Mutating a nanobody against a redoxin family protein

The target was a redoxin family protein from Pseudomonadota, with the sequence: MKYLNLAAITLAATFAAHTASADELAGWKDNTPQSLQSLKAPVRIVNLWATWCGPCRKEMPAMSKWYKAQKKGSVDMVGIALDTSDNIGNFLKQTPVSYPIWRYTGANSRNFMKSYGNNIGVLPFTVVEAPKCGYRQTITGEANEKSLTEAVKLAHSKCR

The starting nanobody, numbered sequentially along its chain, was: DVQLVESGGGLVHPGGSLRLSCAASGRTSSTDKFGWFRQAPGKDREFVAAINRSGGKTYYADSVQGRFTISRDNDKNSVYLQMNSLKPEDTAVYYCAALVILRRSGGLGAAFYWGRGTQVTVSS

This is the structural model for those sequences.
């Protein structure tokens, strides 16, 4: 019973994401349509953030440094901003990051966040998944090198 | 636990003015910022203005800079949005928001608490 509950929590988090990732993502600057399917690595990281989110701004330099240190092809990462292109641009001029920045372009960011299991809408919210293996884990609040490394390692292990 | 109640919406002609009020109650001392967002039909909520807890720093979306003024009365736990030179594109439901810093399993996070909204319509 308790073992099924732990496994069920993990599995329940993985299935909602695929329906939420469709069609309402664009490059932050040029508005070119984007799709999570373009991320080909076996593990991907989706980081939900906004420029008004202090904890988001605090974690991003460390996440950028962490991502640059990863082996090519082992993990893809994207930051999806719940914000306007102008706000994103102003922030990135001061705090550039090494991973792609997209923005959510749809009409219901609250439902978009809920589809990842973020029911309260707390940012930052980091989703680490192995999509071909149906595995997903979430980190609510600031992530760091240790939590990202552990989550990615676990995601790789679930896809062997 | 922050409750927010907006008032002061209505119908106004282009070029007119409105003043929105937001009464905050509950645990307002944990709030980092208060702000206003708006939502037009078929669009997501968009940022309008914010003010920090002390009232010393204000933030505005480019689309409202110079026309809107956010202010706060700490004694009344109230936040105000003075909207001048209103345009038809300002038509929306305006939501008061409180940005709260929370401890979560990964670390600190931020989330909004929302009011129910007040309608602003700018039309001839």
């Amino acid at each position: 019973m308790k073992y099924l509950n732990l496994a069920a929590i993990t599995l329940a988090a993985t299935f909602a994401a695929h329906t939420a990732s469709a069609d309402e993502l664009a490059g932050w600057k040029d508005n070119t349509p984007q799709s999570l399917q373009s991320l080909k690595a076996p593990v991907r990281i989706v980081n939900l953030w906004a420029t008004w989110c202090g904890p988001c701004r605090k974690e991003m330099p460390a996440m950028s440094k962490w991502y640059k240190a990863q082996k090519k092809g082992s993990v893809d990462m994207v930051g999806i901003a719940l914000d306007t292109s102008d706000n994103i641009g102003n922030f990135l001029k001061q705090t550039p990051v090494s991973y792609p920045i997209w923005r959510y372009t749809g009409a219901n960011s609250r439902n978009f966040m809920k589809s990842y299991g973020n029911n309260i809408g707390v940012l930052p919210f980091t989703v680490v998944e192995a999509p071909k293996c149906g595995y997903r884990q979430t980190i609510t609040g600031e992530a760091n090198e240790k939590s990202l490394t552990e989550a990615v390692k676990l995601a790789h292990s679930k896809c062997r | 636990d922050v409750q927010l109640v907006e008032s002061g919406g209505g119908l106004v002609h282009p070029g007119g003015s409105l003043r929105l009020s937001c009464a905050a109650s509950g645990r307002t001392s944990s709030t980092d910022k208060f702000g206003w967002f708006r939502q037009a039909p078929g669009k997501d909520r968009e940022f309008v203005a914010a003010i920090n807890r002390s009232g010393g720093k204000t933030y505005y979306a480019d689309s409202v800079q110079g026309r809107f003024t956010i202010s706060r009365d700490n004694d009344k736990n109230s936040v105000y949005l003075q909207m001048n030179s209103l345009k038809p594109e300002d038509t929306a439901v305006y939501y008061c928001a409180a940005l709260v810093i929370l401890r979560r399993s990964g670390g600190l996070g931020a989330a909004f608490y929302w009011g129910r909204g007040t309608q602003v319509t700018v039309s001839s």

Every structure and binding effect described here was computed rather than measured.

The first candidate carried Ala110→Glu in the binder's CDR3 loop, and the predicted verdict was that it stabilized binding. Alanine had rested against target Pro55 and formed a backbone hydrogen bond with target Leu123. Glutamate kept both and added a hydrogen bond to the backbone of target Gly54. A carboxylate is a good partner for an exposed backbone amide, which may explain the gain. Elsewhere, binder Asp62 reached target Asp86 and Asn87, and binder Ser105 bonded to the backbone of target Thr140, while binder Leu108 and Ala111 lost their packing on target Pro55 and Val122, respectively. This design became the parent sequence, on which further mutations were made.

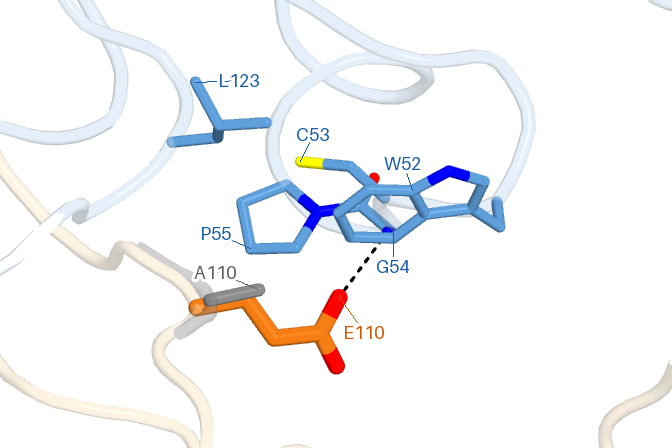
Ala110→Glu beside target Gly54, Pro55 and Leu123, with the old side chain gray, the new one orange and target residues blue. Dashes in these pictures mark polar contacts in a single prediction; the text follows the consensus of the predictions, so the two can differ.

Gly107→Met, when placed in the parent sequence, shifted predicted binding very unfavorably. Methionine lay against target Glu142, but the backbone hydrogen bond that glycine had made to that residue disappeared, as did the bonds from binder Ser105 and Gly106 to target Thr140. Glycine can adopt backbone angles that other residues resist, so adding a side chain probably disturbed the shape of the loop. The mutation was dropped.

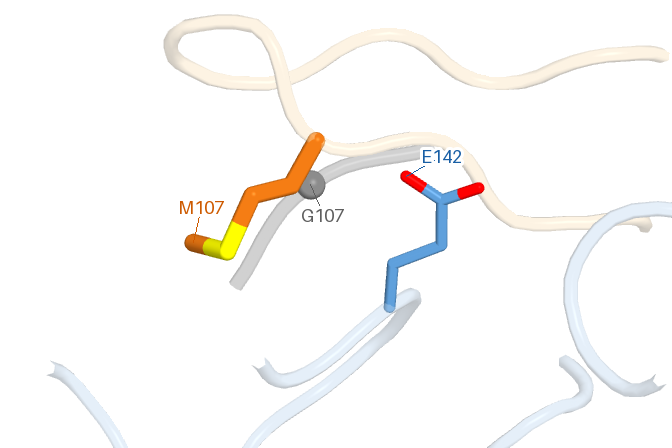
Gly107→Met beside target Glu142.

The binder with Arg104→His/Ser105→Trp/Gly107→Ser/Leu108→Tyr was predicted to bind far less well than the parent sequence, which was retained. Binder Arg104 had packed against target Thr140, Ser105 had hydrogen-bonded to it, and Gly107 and Leu108 had paired with the backbone of target Glu142. The candidate could not be placed reliably on the target, so its new contacts were unknown and no single mutation could be blamed.

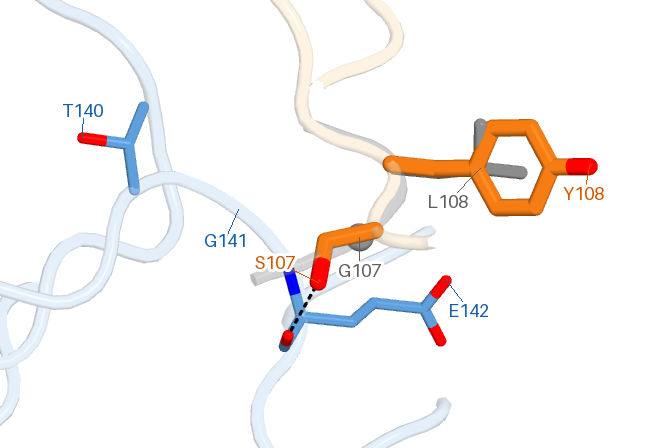
Leu108→Tyr and Gly107→Ser with target Thr140, Gly141 and Glu142.

Against the parent sequence, Gly106→Arg/Leu108→Phe lost heavily on predicted affinity and was discarded. The original residues had made backbone hydrogen bonds to target Thr140 and Glu142, respectively. No trustworthy complex emerged, although larger side chains may have been hard to accommodate where the two backbones ran so close together.

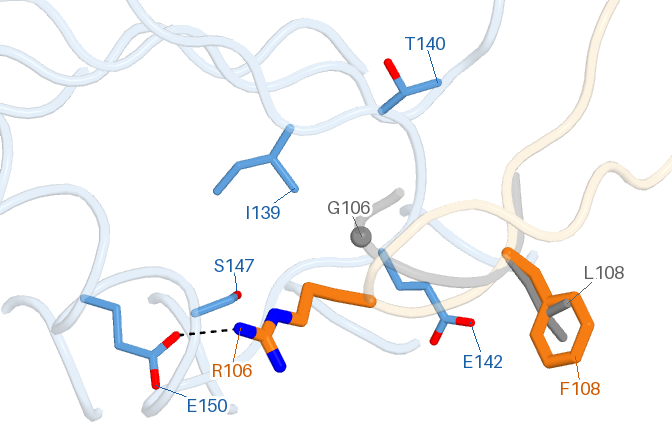
Leu108→Phe and Gly106→Arg with target Ile139, Thr140, Glu142, Ser147 and Glu150.

For Gly109→Leu, the computed effect on binding was strongly unfavorable. Glycine had sat in light contact with target Pro55, Val122, Leu123, Pro124 and Gly141. Leucine packed against target Val122, Thr140 and Gly141, but binder Arg104 lost its packing on Thr140, and the backbone pairing of binder Ser105 with that residue broke. Binder Asp62 also lost its bond to target Asn87. The leucine seemed to gain its contacts by displacing others, suggesting that there was little spare room here. Gly109 stayed.

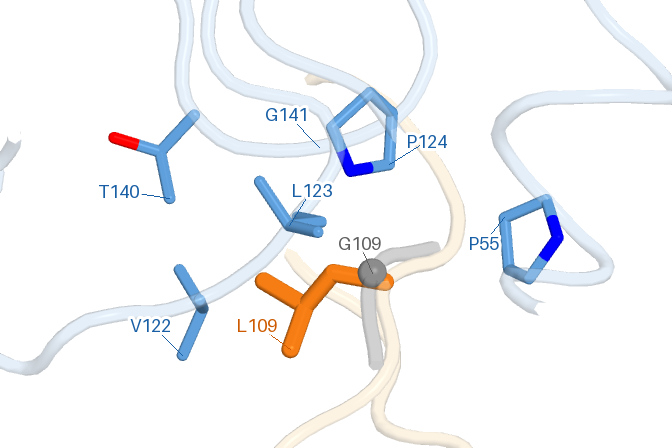
Gly109→Leu among target Pro55, Val122, Leu123, Pro124, Thr140 and Gly141.

In the Arg104→Phe/Leu108→Asn candidate, the modelled interaction with the target was strengthened. Arginine had packed only against target Thr140, whereas phenylalanine also covered target Val122, a nonpolar partner suited to an aromatic ring. Asparagine kept the backbone pairing with target Glu142, gained a further hydrogen bond to that residue and settled against target Pro55. These gains apparently outweighed the loss of the bonds from binder Ser105 and Gly106 to Thr140, though neither mutation was tested alone. Both entered the parent sequence, joining Glu110.

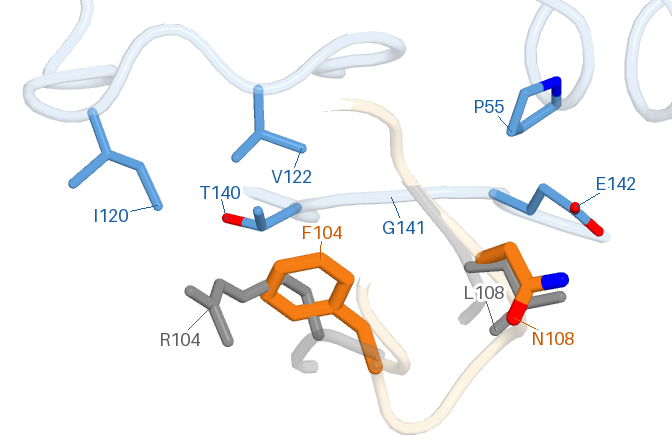
Leu108→Asn and Arg104→Phe with target Pro55, Val122, Thr140 and Glu142.

The next mutation was Leu99→Glu, and the predicted verdict was a severe destabilization of binding. Leucine had lain against target Trp52, and the candidate had no dependable bound structure. Replacing a nonpolar contact with a charge may have been costly in this loop, which already carried a negative charge at Glu110. The parent sequence was unchanged.

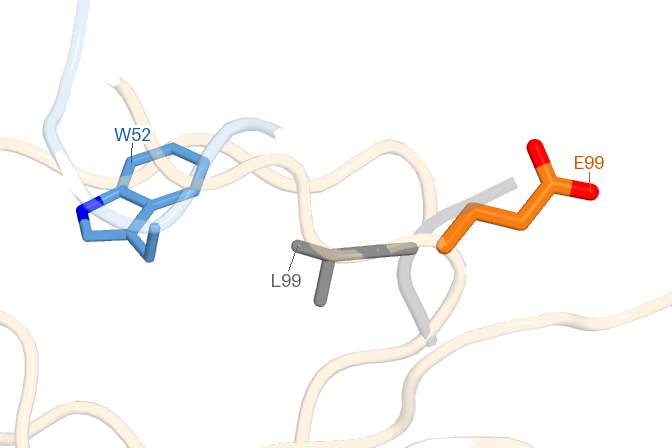
Leu99→Glu near target Trp52, with the candidate laid onto the parent's pose.

Leu99→His/Asn108→Phe, introduced into the parent sequence, moved predicted binding sharply in the unfavorable direction and was not kept. It replaced both the leucine touching target Trp52 and the asparagine engaging target Pro55 and Glu142. The modelled placement was too uncertain to show what either new ring did.

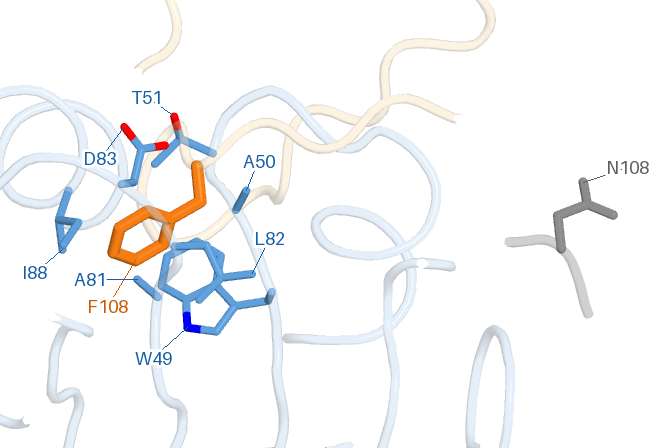
Asn108→Phe, laid onto the parent's pose, with target residues including Trp49, Thr51, Leu82 and Asp83.

The binder with Leu102→Trp/Phe112→Pro fell far short of the parent sequence in predicted binding and was set aside. Binder Leu102 had only grazed target Val122, while Phe112 had packed against target Trp52. Proline removes the aromatic ring and restricts the backbone, either of which could have mattered, but no reliable complex was obtained and the new tryptophan may also have contributed.

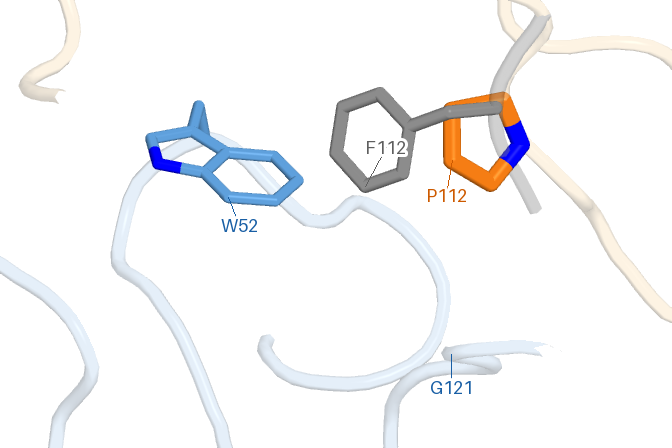
Phe112→Pro, laid onto the parent's pose, with target Trp52 and Gly121.

Compared with the parent sequence, Phe104→Met/Gly106→Ile/Gly109→Lys/Glu110→Met lost by a wide margin on computed affinity. The mutations removed the ring that covered target Val122 and Thr140 and the carboxylate that bonded to target Gly54, and put large side chains in place of two glycines. Crowding at binder position 109 was one plausible cause, but the binding arrangement remained unresolved. None was carried forward.

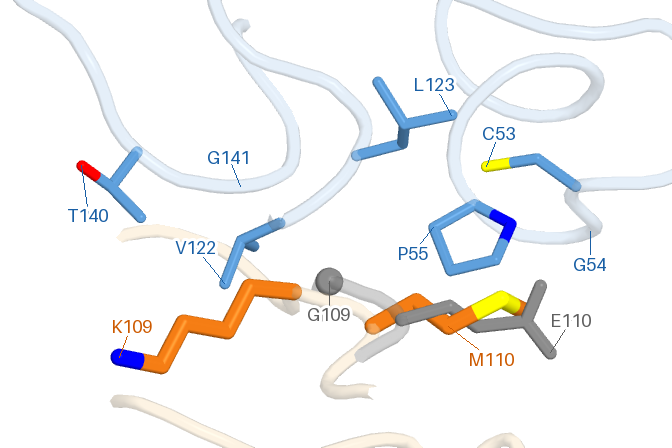
Glu110→Met and Gly109→Lys with target Gly54, Pro55, Val122, Leu123 and Thr140.

For Asn108→Tyr/Gly109→Glu/Glu110→Ile/Phe112→Trp, the predicted effect on binding was highly unfavorable, and the parent sequence stood. The original residues had together contacted target Trp52, Gly54, Pro55, Leu123 and Glu142, and no convincing arrangement was found for their replacements. Because binder Gly109 was again among those replaced, the result said little about the other three mutations individually.

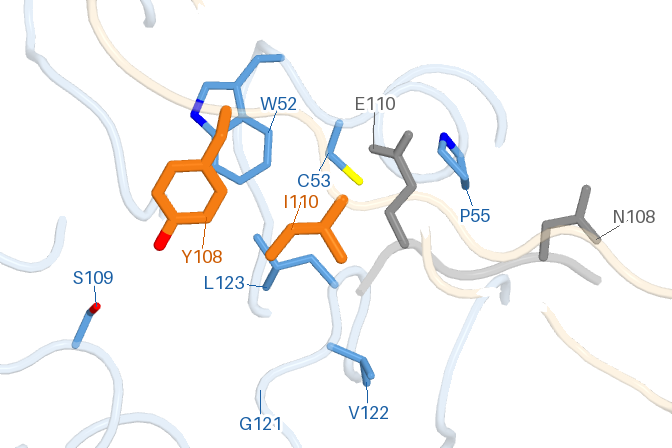
Glu110→Ile and Asn108→Tyr with target Trp52, Cys53, Pro55, Val122 and Leu123.

In the Gly106→Lys/Gly107→His/Asn108→Val/Gly109→Ile candidate, the computed interaction with the target was greatly weakened. Binder Asn108 had engaged target Pro55 and Glu142, while the glycines around it made only glancing contacts. The new contacts could not be determined, but the result fitted the idea that these glycines mattered for their small size and backbone freedom. The candidate was rejected.

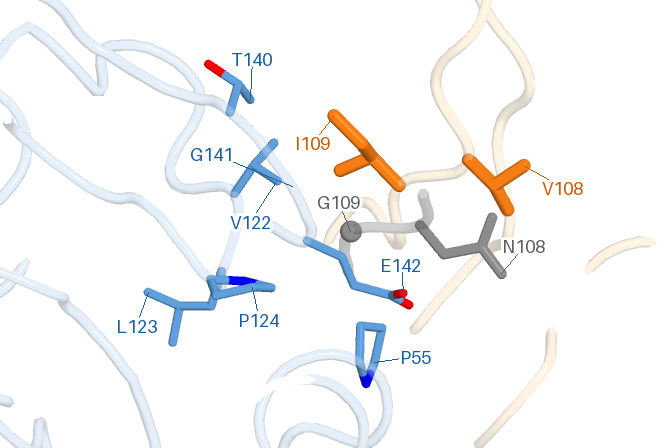
Gly109→Ile and Asn108→Val, laid onto the parent's pose, with target Pro55, Val122, Gly141 and Glu142.

Phe104→Trp/Gly106→Ala came next, and the predicted verdict was destabilizing for binding, although less so than the earlier losses. Tryptophan kept the packing on target Val122 and Thr140 and extended it to Ile120. Alanine, like glycine, only brushed target Glu142 and Asn144, and now also Ile139 and Ser147. However, binder Asn108 lost its additional hydrogen bond to Glu142. Either mutation might have nudged the loop enough to offset the broader packing, and neither was kept.

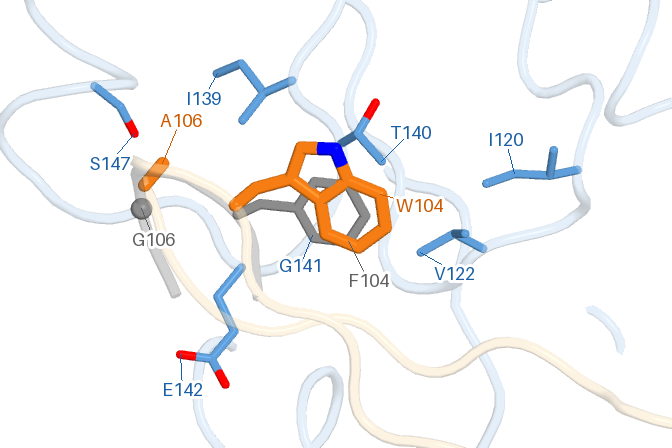
Phe104→Trp and Gly106→Ala with target Ile120, Val122, Ile139, Thr140, Glu142 and Ser147.

Asn52→Ser/Leu99→Glu/Ser105→Pro/Glu110→Ile, when placed in the parent sequence, shifted predicted binding favorably. Ile110 gave up the hydrogen bond to target Gly54 but kept the backbone bond to Leu123, and it packed against target Trp52 and Cys53 as well as Pro55, a largely nonpolar patch suited to a branched hydrocarbon. Binder positions 52, in CDR2, and 105 had no persistent target contact before or after, and Glu99 lost the contact that leucine had made with target Trp52. Elsewhere, binder Gln39 gained a hydrogen bond to the backbone of target Ala107, while binder Lys33, Asp62 and Ile101 lost contacts with target Trp52, Asp86 and Pro55, respectively.

All four mutations entered the parent sequence, including Leu99→Glu, which had been so damaging alone. Perhaps removing the charge at 110 made one at 99 tolerable, or isoleucine compensated for the lost packing on target Trp52. Proline may also have stiffened the loop, but no candidate separated these effects.

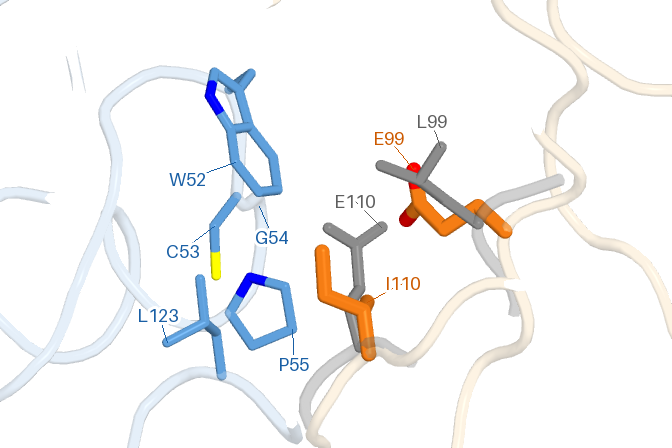
Glu110→Ile and Leu99→Glu with target Trp52, Cys53, Gly54, Pro55 and Leu123.

The binder with Gly106→Leu/Gly107→Gln was predicted to bind far more weakly than this new parent sequence. Both glycines had lightly touched target Glu142, whereas neither replacement held a lasting contact. The binder shifted on the target, its Phe104 leaving target Val122 and Thr140 and its Gln39 losing the bond to target Ala107. Side chains here probably altered the loop shape that positioned Phe104, and the glycines were retained.

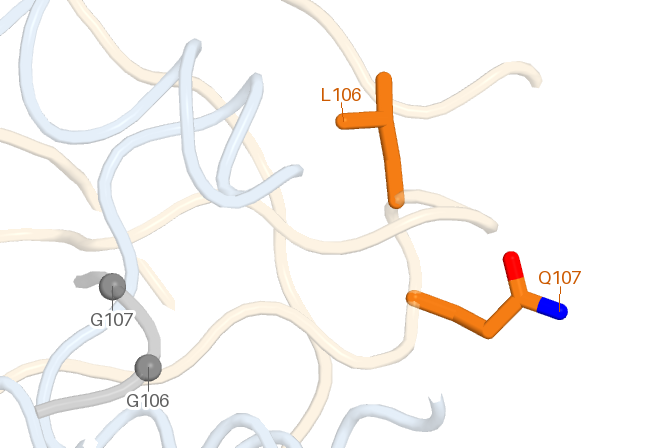
Gly106→Leu and Gly107→Gln, with the parent binder laid onto the candidate's pose.

Against the parent sequence, Phe104→Leu/Phe112→Leu lost substantially on predicted affinity and was dropped. Binder Phe104 had covered target Val122, Thr140 and Gly141, and Phe112 had rested against target Trp52. Leucine is also nonpolar, so the size or flatness of a ring may have mattered at one or both sites, though there was no reliable structure to confirm it.

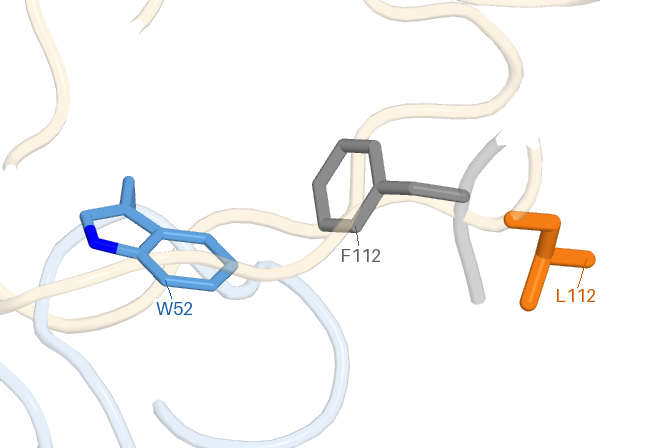
Phe112→Leu, laid onto the parent's pose, beside target Trp52.

For Phe104→Trp/Asn108→His, the computed effect on binding was very unfavorable, leaving the parent sequence in place. The mutations enlarged both the ring on target Val122 and Thr140 and the residue next to target Pro55 and Glu142, and the candidate found no well-defined position. Trp104 had earlier been compatible with a defined complex, which cast some suspicion on histidine, although that was in a different parent sequence.

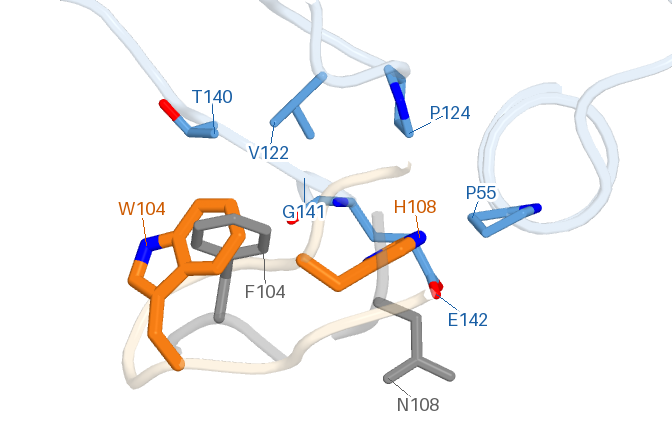
Asn108→His and Phe104→Trp, laid onto the parent's pose, with target Pro55, Val122, Thr140 and Glu142.

The best design overall differed from the start by Asn52→Ser/Leu99→Glu/Arg104→Phe/Ser105→Pro/Leu108→Asn/Ala110→Ile. It was predicted to bind far better than the starting nanobody, and its interface was modelled with confidence.

Its sequence was: DVQLVESGGGLVHPGGSLRLSCAASGRTSSTDKFGWFRQAPGKDREFVAAISRSGGKTYYADSVQGRFTISRDNDKNSVYLQMNSLKPEDTAVYYCAAEVILRFPGGNGIAFYWGRGTQVTVSS

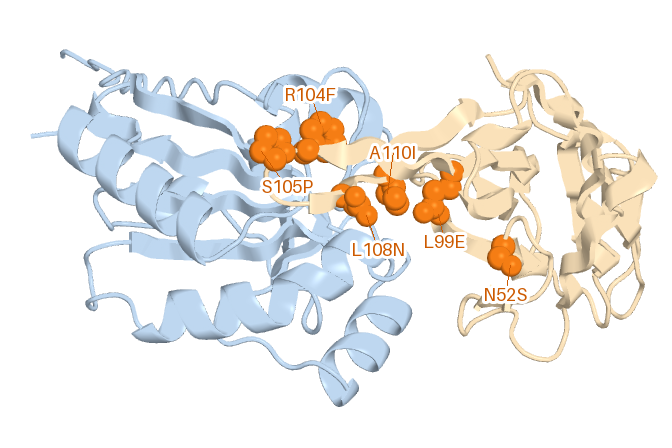
The whole final complex, with the target pale blue, the binder pale orange and the side chains that differ from the start as orange spheres.

Taken together, the predictions favored a CDR3 that covered the target's nonpolar patches while pairing with its backbone at Leu123 and Glu142. The preferred combination had phenylalanine at binder position 104 over target Val122, Thr140 and Gly141, a compact polar asparagine at 108 beside target Pro55 and Glu142, and phenylalanine at 112 against target Trp52. Position 110 could use either a glutamate bonded to target Gly54 or, in the best design, an isoleucine against target Trp52, Cys53 and Pro55. The unmutated framework also contributed: binder Phe37 and Phe47 packed against target Trp52, while the polar Gln39, Asp44 and Asp62 hydrogen-bonded to target Ala107, Ser109 and Asn90, respectively.

The predictions most consistently favored keeping glycine at binder positions 106, 107 and 109, with single mutations supporting this at 107 and 109. They also argued against a ring at 108 and against replacing Phe104 or Phe112, although those changes appeared only in combinations. A negative charge at 99 was disfavored on its own, and was accepted only alongside other mutations that included a nonpolar residue at 110.